Substitutions in a nanobody designed against a Leptolyngbya CopG/Arc/MetJ family protein

The target was a transcriptional regulator of the CopG/Arc/MetJ family from Leptolyngbya.

Target sequence: MALNSEQQEFIQARVESGQYKNADEVVDAAFKLLEKREQYDRWLKDAREDVQVGLAELHRGEGVDGEVVIAQLRDKIAKARGTRE

Starting nanobody, numbered sequentially along the chain: QVQLQESGGGLVQAGGSLRLSCAASGRTFSILVMGWFRKAPGKEREFVAAILWSDGSTYYADSVKGRFAFSRDNAKNTVYLQMNSLKPEDTAVYYCVALAVDEDELDDEDDFAYWGQGTQVTVSS

Folding the sequences together gives this model.
């Protein structure tokens, strides 16, 4: 894969600054950040869908306590990240 | 971190109106739900209203339905609770709540629920 001059300068500046040992470390860090961003985007999408469903159920007036629904939605968001298993 | 700022509380006579505001601020975050709870002395905290951020759908506790109107300003991450036909039993500290995801806090310690400090509403007879 060929890198353009802007990309090469980006990598080289970070190695020359001492932030990274070599170009491979800059690339590895960039891929890890991209992966984290993709995980965040998937999680956010899932959280929005779960919240929409939960509030729609509350809106239909099935006697559901709004505080319980809010707490359940919070827990769904946390579980989607794997923080509350 | 998401921070919530409430305003608009105060003293009002029965039958009167007040408008509460809650503004969410912080770095990069996405709001999923905003809502209001209230706490009166000697009572448990009570759900008042919620709004789904994606489409603006609203839900109200039966005790306030028809009297309170919840709205939002997406550009300012702000919600408003218009409280009409107020009764002495509406006297409480009103708390804003947000369910939000902070893009910069992807660790395990984010609890996703953010609460304001509360604003006192007192309705005299």
């Amino acid at each position: 894969m060929a890198l353009n001059s802007e990309q090469q300068e980006f990598i080289q500046a970070r190695v020359e600054s001492g932030q990274y040992k070599n170009a491979d470390e800059v690339v590895d860090a960039a891929f890890k950040l991209l992966e984290k961003r993709e995980q965040y985007d998937r999680w956010l999408k899932d959280a929005r869908e779960d919240v929409q469903v939960g509030l729609a159920e509350l809106h239909r007036g099935e006697g559901v306590d709004g505080e319980v629904v809010i707490a359940q939605l919070r827990d769904k968001i946390a579980k989607a990240r794997g923080t509350r298993e | 971190q998401v921070q919530l700022q409430e305003s608009g509380g105060g003293l009002v006579q029965a039958g009167g109106s007040l408008r509460l505001s809650c503004a969410a601020s912080g770095r990069t975050f996405s709001i999923l739900v905003m809502g209001w709870f209230r706490k009166a002395p000697g009572k448990e905290r009570e759900f008042v209203a919620a709004i789904l951020w994606s489409d603006g759908s609203t839900y109200y506790a039966d005790s306030v339905k028809g009297r309170f109107a919840f709205s939002r300003d997406n550009a300012k991450n702000t919600v408003y609770l218009q409280m009409n036909s107020l009764k002495p039993e509406d006297t409480a500290v009103y708390y804003c709540v947000a369910l939000a995801v902070d893009e910069d806090e992807l660790d395990d310690e984010d609890d996703f629920a953010y609460w304001g400090q509360g604003t006192q509403v007192t309705v005299s007879s």

All structures and binding changes described here were computed, and none was measured.

In round 1, Leu32 in the binder's CDR1 was changed to Tyr. Leu32 had no assignable contacts, because the starting design could not be placed reliably on the target. The variant underperformed the starting design in predicted binding and was dropped. Its position was equally uncertain, so no contact explained the decline.

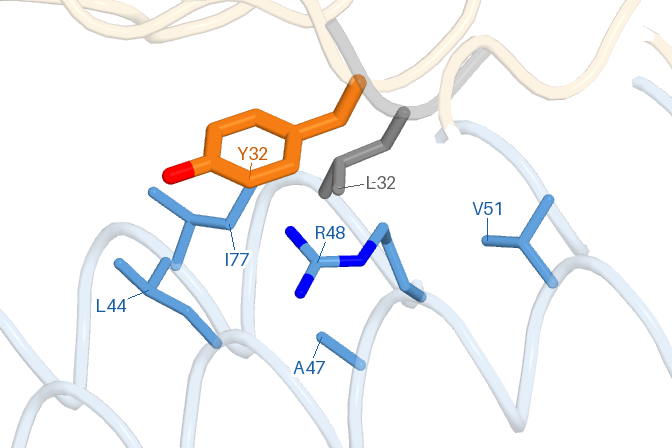
Leu32 to Tyr with target Leu44, Ala47, Arg48 and Val51, showing the old side chain in gray, the new one in orange and target residues in blue. Each close-up shows one of several predicted models, with close polar atoms joined by dashes; the text counts only contacts that most of the models share.

Round 2 changed Leu52 in CDR2 to Ala, again with no defined contacts for the old residue. Predicted binding went up, and the variant became the running best. The binder now had a well-defined pose, with Ala52 against target Gln52. The branched leucine may have crowded this stretch of helix, so that removing it let the loop settle.

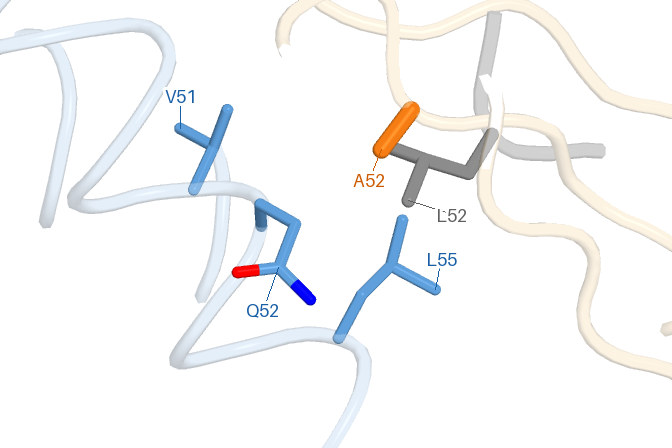
Leu52 to Ala with target Val51, Gln52 and Leu55.

Round 3 changed Val33 in CDR1, which rested against target Val51 and Leu55, to His. Modeling suggested that the binder lost much of its affinity, and Val33 was kept. The variant no longer docked convincingly. A rigid, polar imidazole was probably a poor match for a patch of aliphatic side chains that offered it no hydrogen-bonding partner.

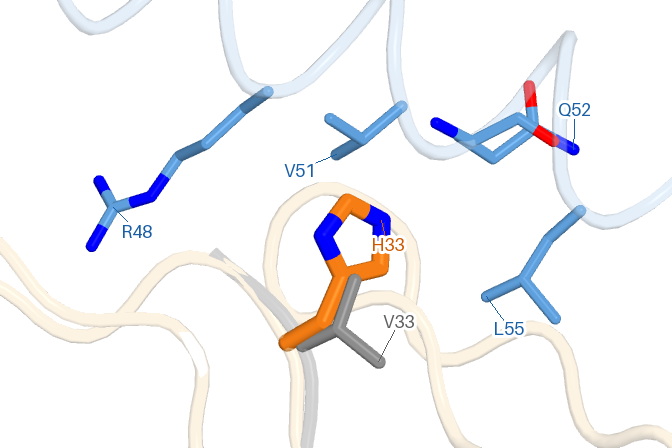
Val33 to His, overlaid on the earlier pose, with target Arg48, Val51, Gln52 and Leu55.

Round 4 changed Ser54 in CDR2, which touched target Arg48, to His. This yielded a binder predicted to be looser than the running best, and it was set aside. No dependable pose remained. The ring may have been too large for the space beside the arginine.

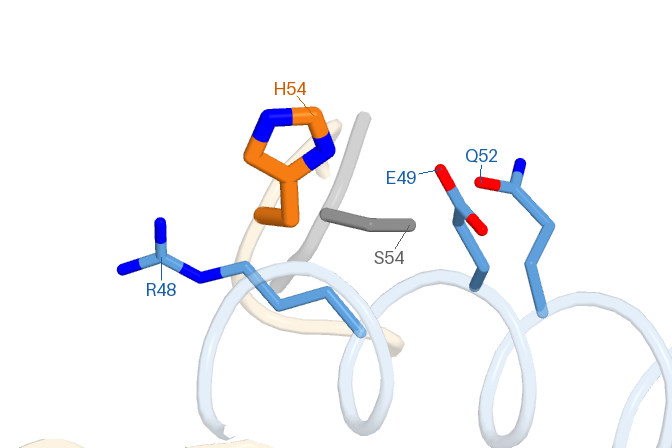
Ser54 to His with target Arg48, Glu49 and Gln52.

Round 5 combined three CDR3 substitutions: Val97 to Phe, Val101 to Lys and Asp108 to Glu. Val97 had contacted target Ile70, Val101 had lain against target Tyr40 and Trp43, and Asp108 had formed a salt bridge and a backbone hydrogen bond with target Arg81. The combination was a large predicted setback and was discarded. The pose became uncertain. Added bulk, a charge beside aromatic rings or a lengthened acidic side chain could each have contributed, and this round could not separate them.

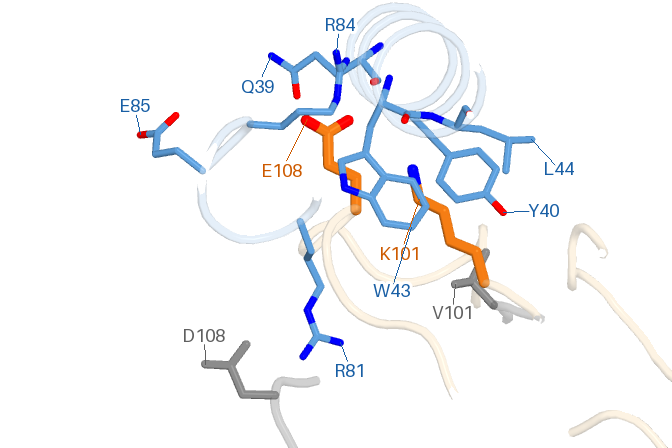
Val101 to Lys and Asp108 to Glu, overlaid on the earlier pose, with target Tyr40, Trp43 and Arg81.

Round 6 tested Val101 to Lys alone, replacing the valine that met target Tyr40 and Trp43. The variant's predicted binding fell far below that of the running best, and Val101 stayed. Again the binder could not be positioned with confidence, probably because a long, charged side chain was costly to bury where a compact nonpolar one had fitted. The lysine was therefore enough to account for a large loss in round 5, although the other two substitutions were not thereby shown to be harmless.

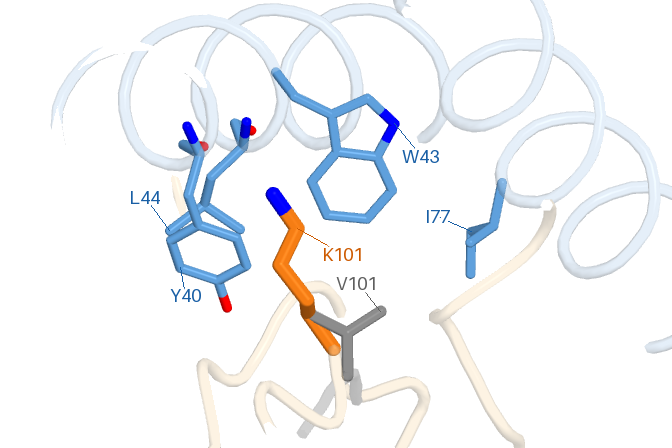
Val101 to Lys, overlaid on the earlier pose, with target Tyr40, Trp43, Leu44 and Ile77.

Round 7 paired Ile31 to Ser in CDR1 with Asp111 to Gly in CDR3. Ile31 had made a backbone hydrogen bond with target Arg48, and Asp111 a salt bridge with target Arg74. Computed binding was down, and neither substitution was retained. The model gave no clear placement. Glycine removed the charge pairing and may have loosened the loop, but a contribution from the serine could not be excluded.

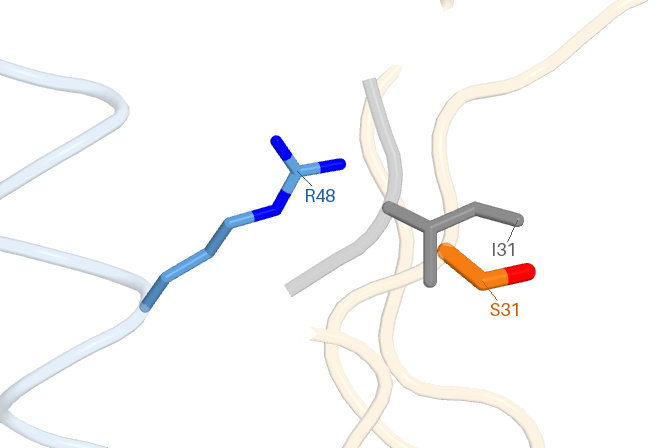
Ile31 to Ser with target Arg48.

Round 8 changed Phe112 in CDR3, which lay along target Ile77, Ala78 and Arg81, to Tyr. Modeling suggested that the binder gained affinity, and this became the running best. Tyr112 kept the same partners. Binder Asp111 gained a backbone hydrogen bond with target Arg74, while binder Leu99 and Leu106 lost contact with target Ile77 and Tyr40, respectively. No hydrogen bond from the new hydroxyl was evident, so the gain may have come from a small adjustment of the loop around a preserved aromatic contact.

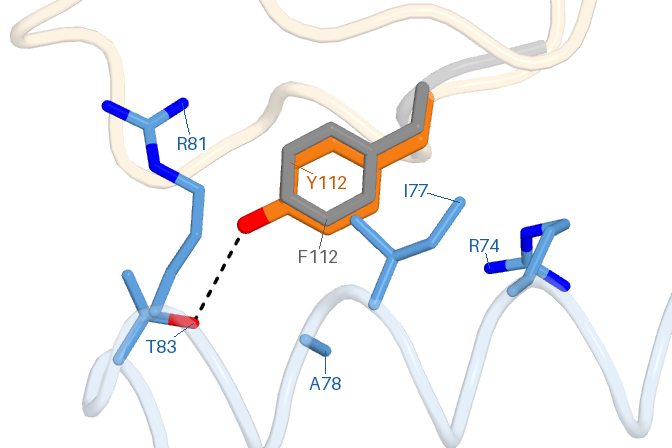
Phe112 to Tyr with target Arg74, Ile77, Ala78 and Arg81.

Round 9 changed Glu109 in CDR3, which had no persistent contact with the target, to Pro. The resulting binder was predicted to be about equivalent to the running best, which was left unchanged. Pro109 did not engage the target either, and the loop apparently tolerated both the lost charge and the stiffer backbone.

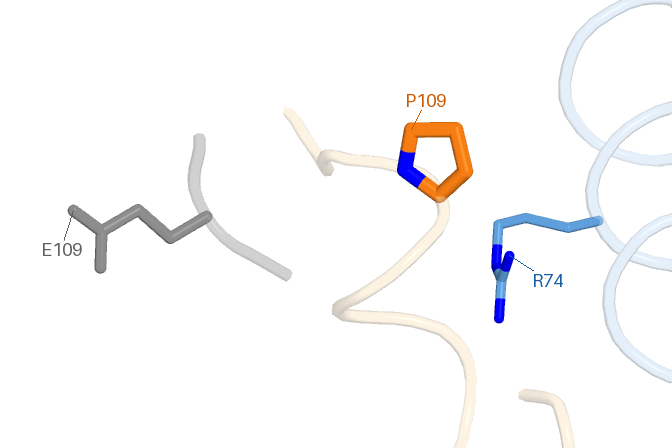
Glu109 to Pro, with the earlier binder overlaid on the new pose, and target Arg74.

Round 10 changed Glu103 in CDR3 to Trp. The glutamate had formed a salt bridge with target Arg37 and touched target Tyr40. The substitution was neutral in the prediction and was not carried forward. Trp103 lay against target Lys36 and Tyr40, without the salt bridge. Elsewhere, binder Phe29 and Trp53 picked up target Arg48, whereas binder Ser30 lost target Tyr40 and Leu44, and binder Asp111 lost its backbone hydrogen bond. The gains and losses appeared to cancel.

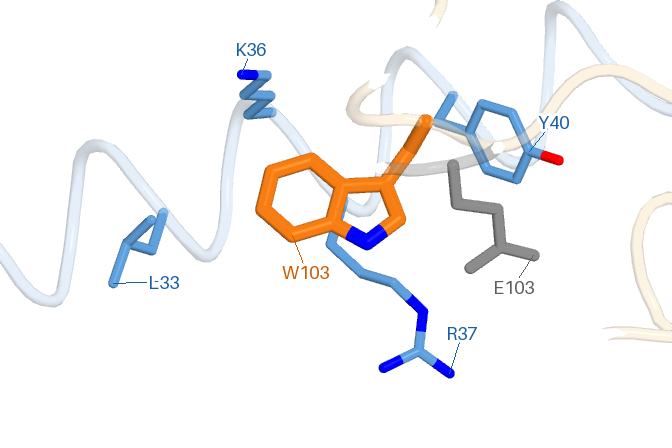
Glu103 to Trp with target Leu33, Lys36, Arg37 and Tyr40.

Round 11 changed Tyr112, whose ring covered target Ile77, Ala78 and Arg81, to Glu. The variant underperformed the running best in modelled binding, and Tyr112 was kept. Glu112 formed a salt bridge with Arg81 and still touched Ile77, but it did not reach Ala78, and the backbone hydrogen bond from binder Asp111 to target Arg74 disappeared. A probably exposed charge pair seemed to be worth less than the ring's nonpolar surface.

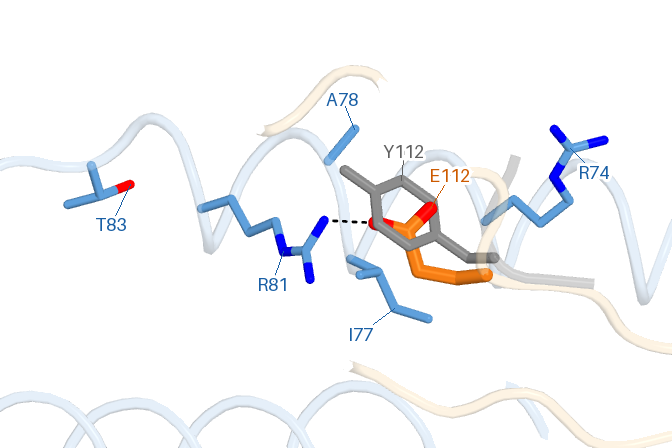
Tyr112 to Glu with target Arg74, Ile77, Ala78 and Arg81.

Round 12 changed Ala113 in CDR3, which only grazed target Arg74, to Tyr. Predicted binding was down, so the alanine remained. Tyr113 contacted target Ile70 and Arg74, and binder Phe37 and Leu99 also gained contacts. However, binder Leu32 lost target Ala47, Tyr112 lost target Ala78, and Asp111 lost its backbone hydrogen bond. The added ring probably made room for itself by displacing neighbors that were already well seated.

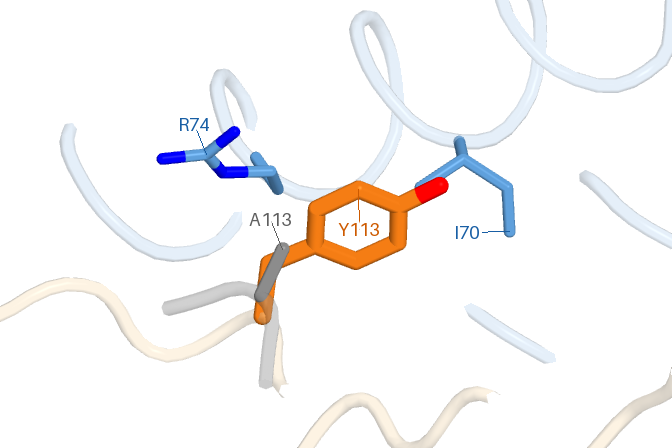
Ala113 to Tyr with target Ile70 and Arg74.

Round 13 combined Val33 to Met, Ala52 to Asn and Glu105 to Trp. Val33 had touched target Val51 and Leu55, Ala52 had touched target Gln52, and Glu105 in CDR3 had made only a backbone hydrogen bond with target Arg81. Modeling suggested a gain in affinity, and all three entered the running best. Met33 kept the valine's partners and extended to target Ile70, while Asn52 shifted to Leu55. Trp105 retained the backbone bond and spread across target Leu33, Lys36, Arg37 and Tyr40. Binder Asp102 gained a backbone hydrogen bond with Tyr40, although binder Ser30 and Ile31 lost contacts. The indole and the flexible methionine plausibly buried more nonpolar surface, but the gain could not be assigned to any one substitution.

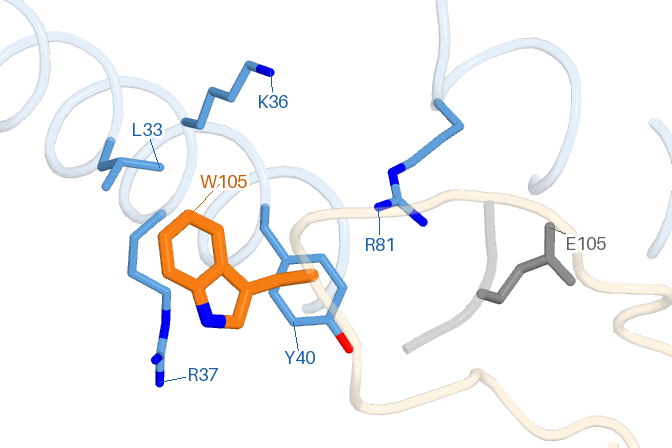
Glu105 to Trp, with the earlier binder overlaid on the new pose, and target Leu33, Lys36, Arg37, Tyr40 and Arg81.

Round 14 combined Met33 to Val, Trp105 to Asp and Tyr112 to Phe. Met33 had spanned target Val51, Leu55 and Ile70, Trp105 had covered the patch from target Leu33 to Tyr40, and Tyr112 by then contacted target Trp43, Arg74, Ile77 and Ala78. Together they yielded a far looser binder in the prediction and were discarded. Val33 reached only Val51, and Asp105 had no lasting contact. Phe112 kept much of the tyrosine's footprint, and binder Asp111 exchanged its backbone bond with Arg74 for a salt bridge. Losing the indole was a likely cause, though the two reversions may have added to it.

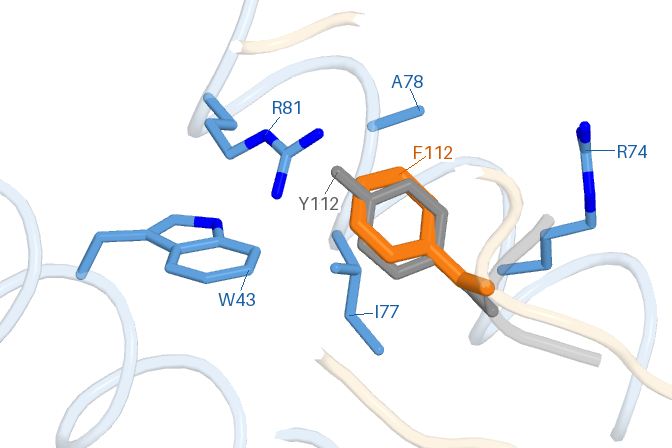
Tyr112 to Phe with target Trp43, Arg74, Ile77, Ala78 and Arg81.

Round 15 paired Leu32 to Asp with Asp108 to Ala. Leu32 had rested on target Val51, and Asp108 against target Arg81. The pair was a large computed setback and was not adopted. The binder lost its defined pose. A carboxylate beside the nonpolar valine and the removal of one beside the arginine were both plausible causes.

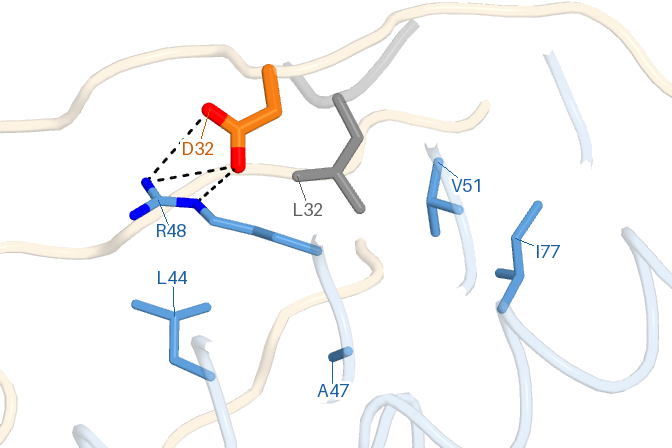
Leu32 to Asp with target Leu44, Ala47, Arg48 and Val51.

Round 16 changed Tyr112, which contacted target Trp43, Arg74, Ile77 and Ala78, to Asp. The variant's predicted binding was far weaker than that of the running best, which stood. Asp112 formed a salt bridge with target Arg81 but kept only Ile77 among the ring's partners. Binder Trp105 moved off target Leu33 and Lys36 toward Trp43, and binder Asp102 lost its backbone hydrogen bond. As with glutamate, a charge pair did not replace the ring, which may also have braced the rest of CDR3.

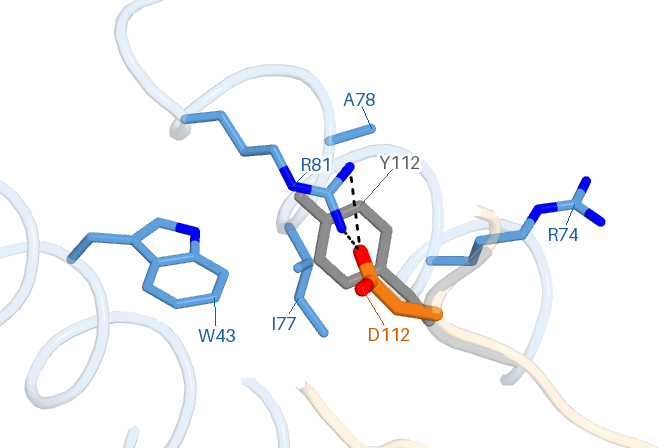
Tyr112 to Asp with target Trp43, Arg74, Ile77, Ala78 and Arg81.

Round 17 paired Glu103 to Pro with Trp105 to Leu. Glu103 by then only brushed target Tyr40, whereas Trp105 covered target Leu33, Lys36, Arg37 and Tyr40 and made a backbone hydrogen bond with target Arg81. Predicted binding was sharply down, and both original residues were kept. Pro103 remained marginal, Leu105 made only slight contact with Tyr40 and Arg81, and binder Asp108 lost Arg81. Leucine was probably too small to span the patch despite being hydrophobic, although proline might also have distorted the loop.

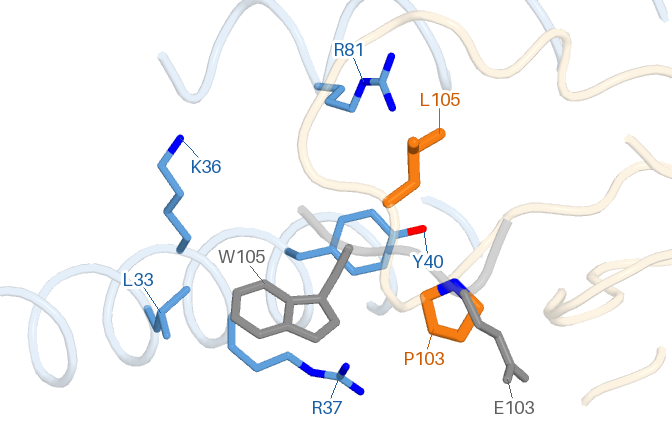
Trp105 to Leu and Glu103 to Pro with target Leu33, Lys36, Arg37, Tyr40 and Arg81.

Round 18 paired Thr28 to Asn in CDR1 with Tyr59 to Val in CDR2. Thr28 had no consistent contact, and Tyr59 had lain against target Leu55 and His59. Modeling suggested that the binder gained affinity, and both substitutions were carried forward. Asn28 remained off the target, and Val59 kept only His59. The contacts did not explain the improvement, and neither substitution was tested alone.

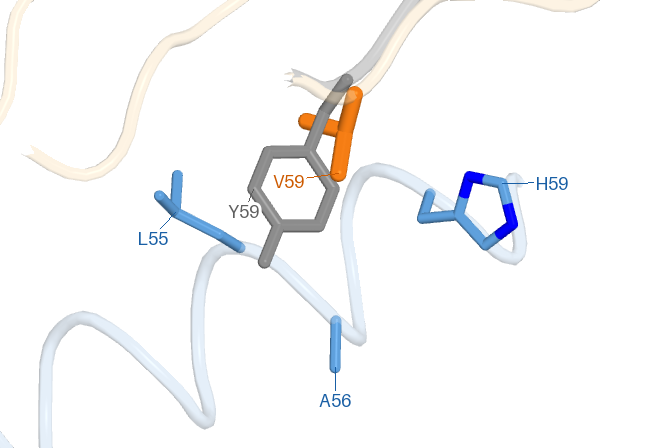
Tyr59 to Val with target Leu55, Ala56 and His59.

The round 18 design was the best overall, with a confidently modelled interface and far better predicted binding than the start. It carried Thr28 to Asn, Val33 to Met, Leu52 to Asn (by way of Ala), Tyr59 to Val, Glu105 to Trp and Phe112 to Tyr.

Final sequence: QVQLQESGGGLVQAGGSLRLSCAASGRNFSILMMGWFRKAPGKEREFVAAINWSDGSTVYADSVKGRFAFSRDNAKNTVYLQMNSLKPEDTAVYYCVALAVDEDWLDDEDDYAYWGQGTQVTVSS

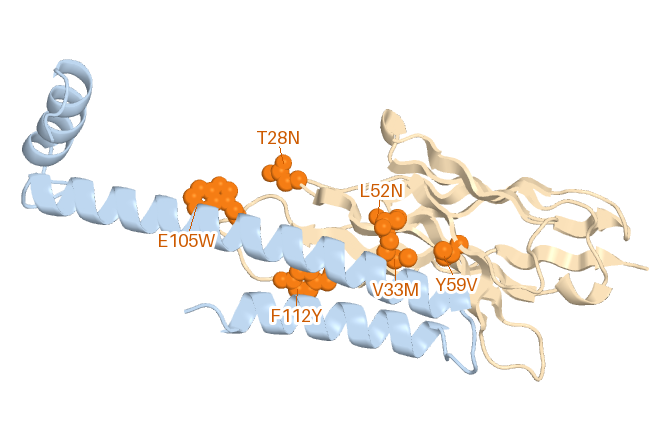
The final complex, with the target in pale blue, the binder in pale orange and side chains that differ from the start as orange spheres.

Overall, the predictions favored nonpolar coverage of the target's helices, much of it by CDR3. They preferred an aromatic ring at binder position 112, best as Tyr, against target Trp43, Arg74, Ile77 and Ala78, and a compact nonpolar residue at binder position 101 against Trp43. The best designs also had Trp at binder position 105 across target Leu33, Lys36, Arg37 and Tyr40, and aliphatic binder residues Leu32 and Met33 at the patch around target Val51, although the tryptophan and methionine were never tested singly. Ala or Asn at binder position 52 and small residues at 54 and 113 suited the surrounding space. Binder Asp102, Asp107 and Asp111 supplied backbone hydrogen bonds to target Tyr40, Arg81 and Arg74, respectively. In the framework, binder Phe37, Phe47 and Trp115 added contacts and Arg45 paired with target Glu67, while the like charges of binder Glu44 and target Asp65 remained an untested liability.

The predictions disfavored Lys at binder position 101, His at 33 or 54, Tyr at 32 or 113, and acidic residues at 112, even when these formed a salt bridge. Binder positions 103 and 109 tolerated the single substitutions tried there, without benefit.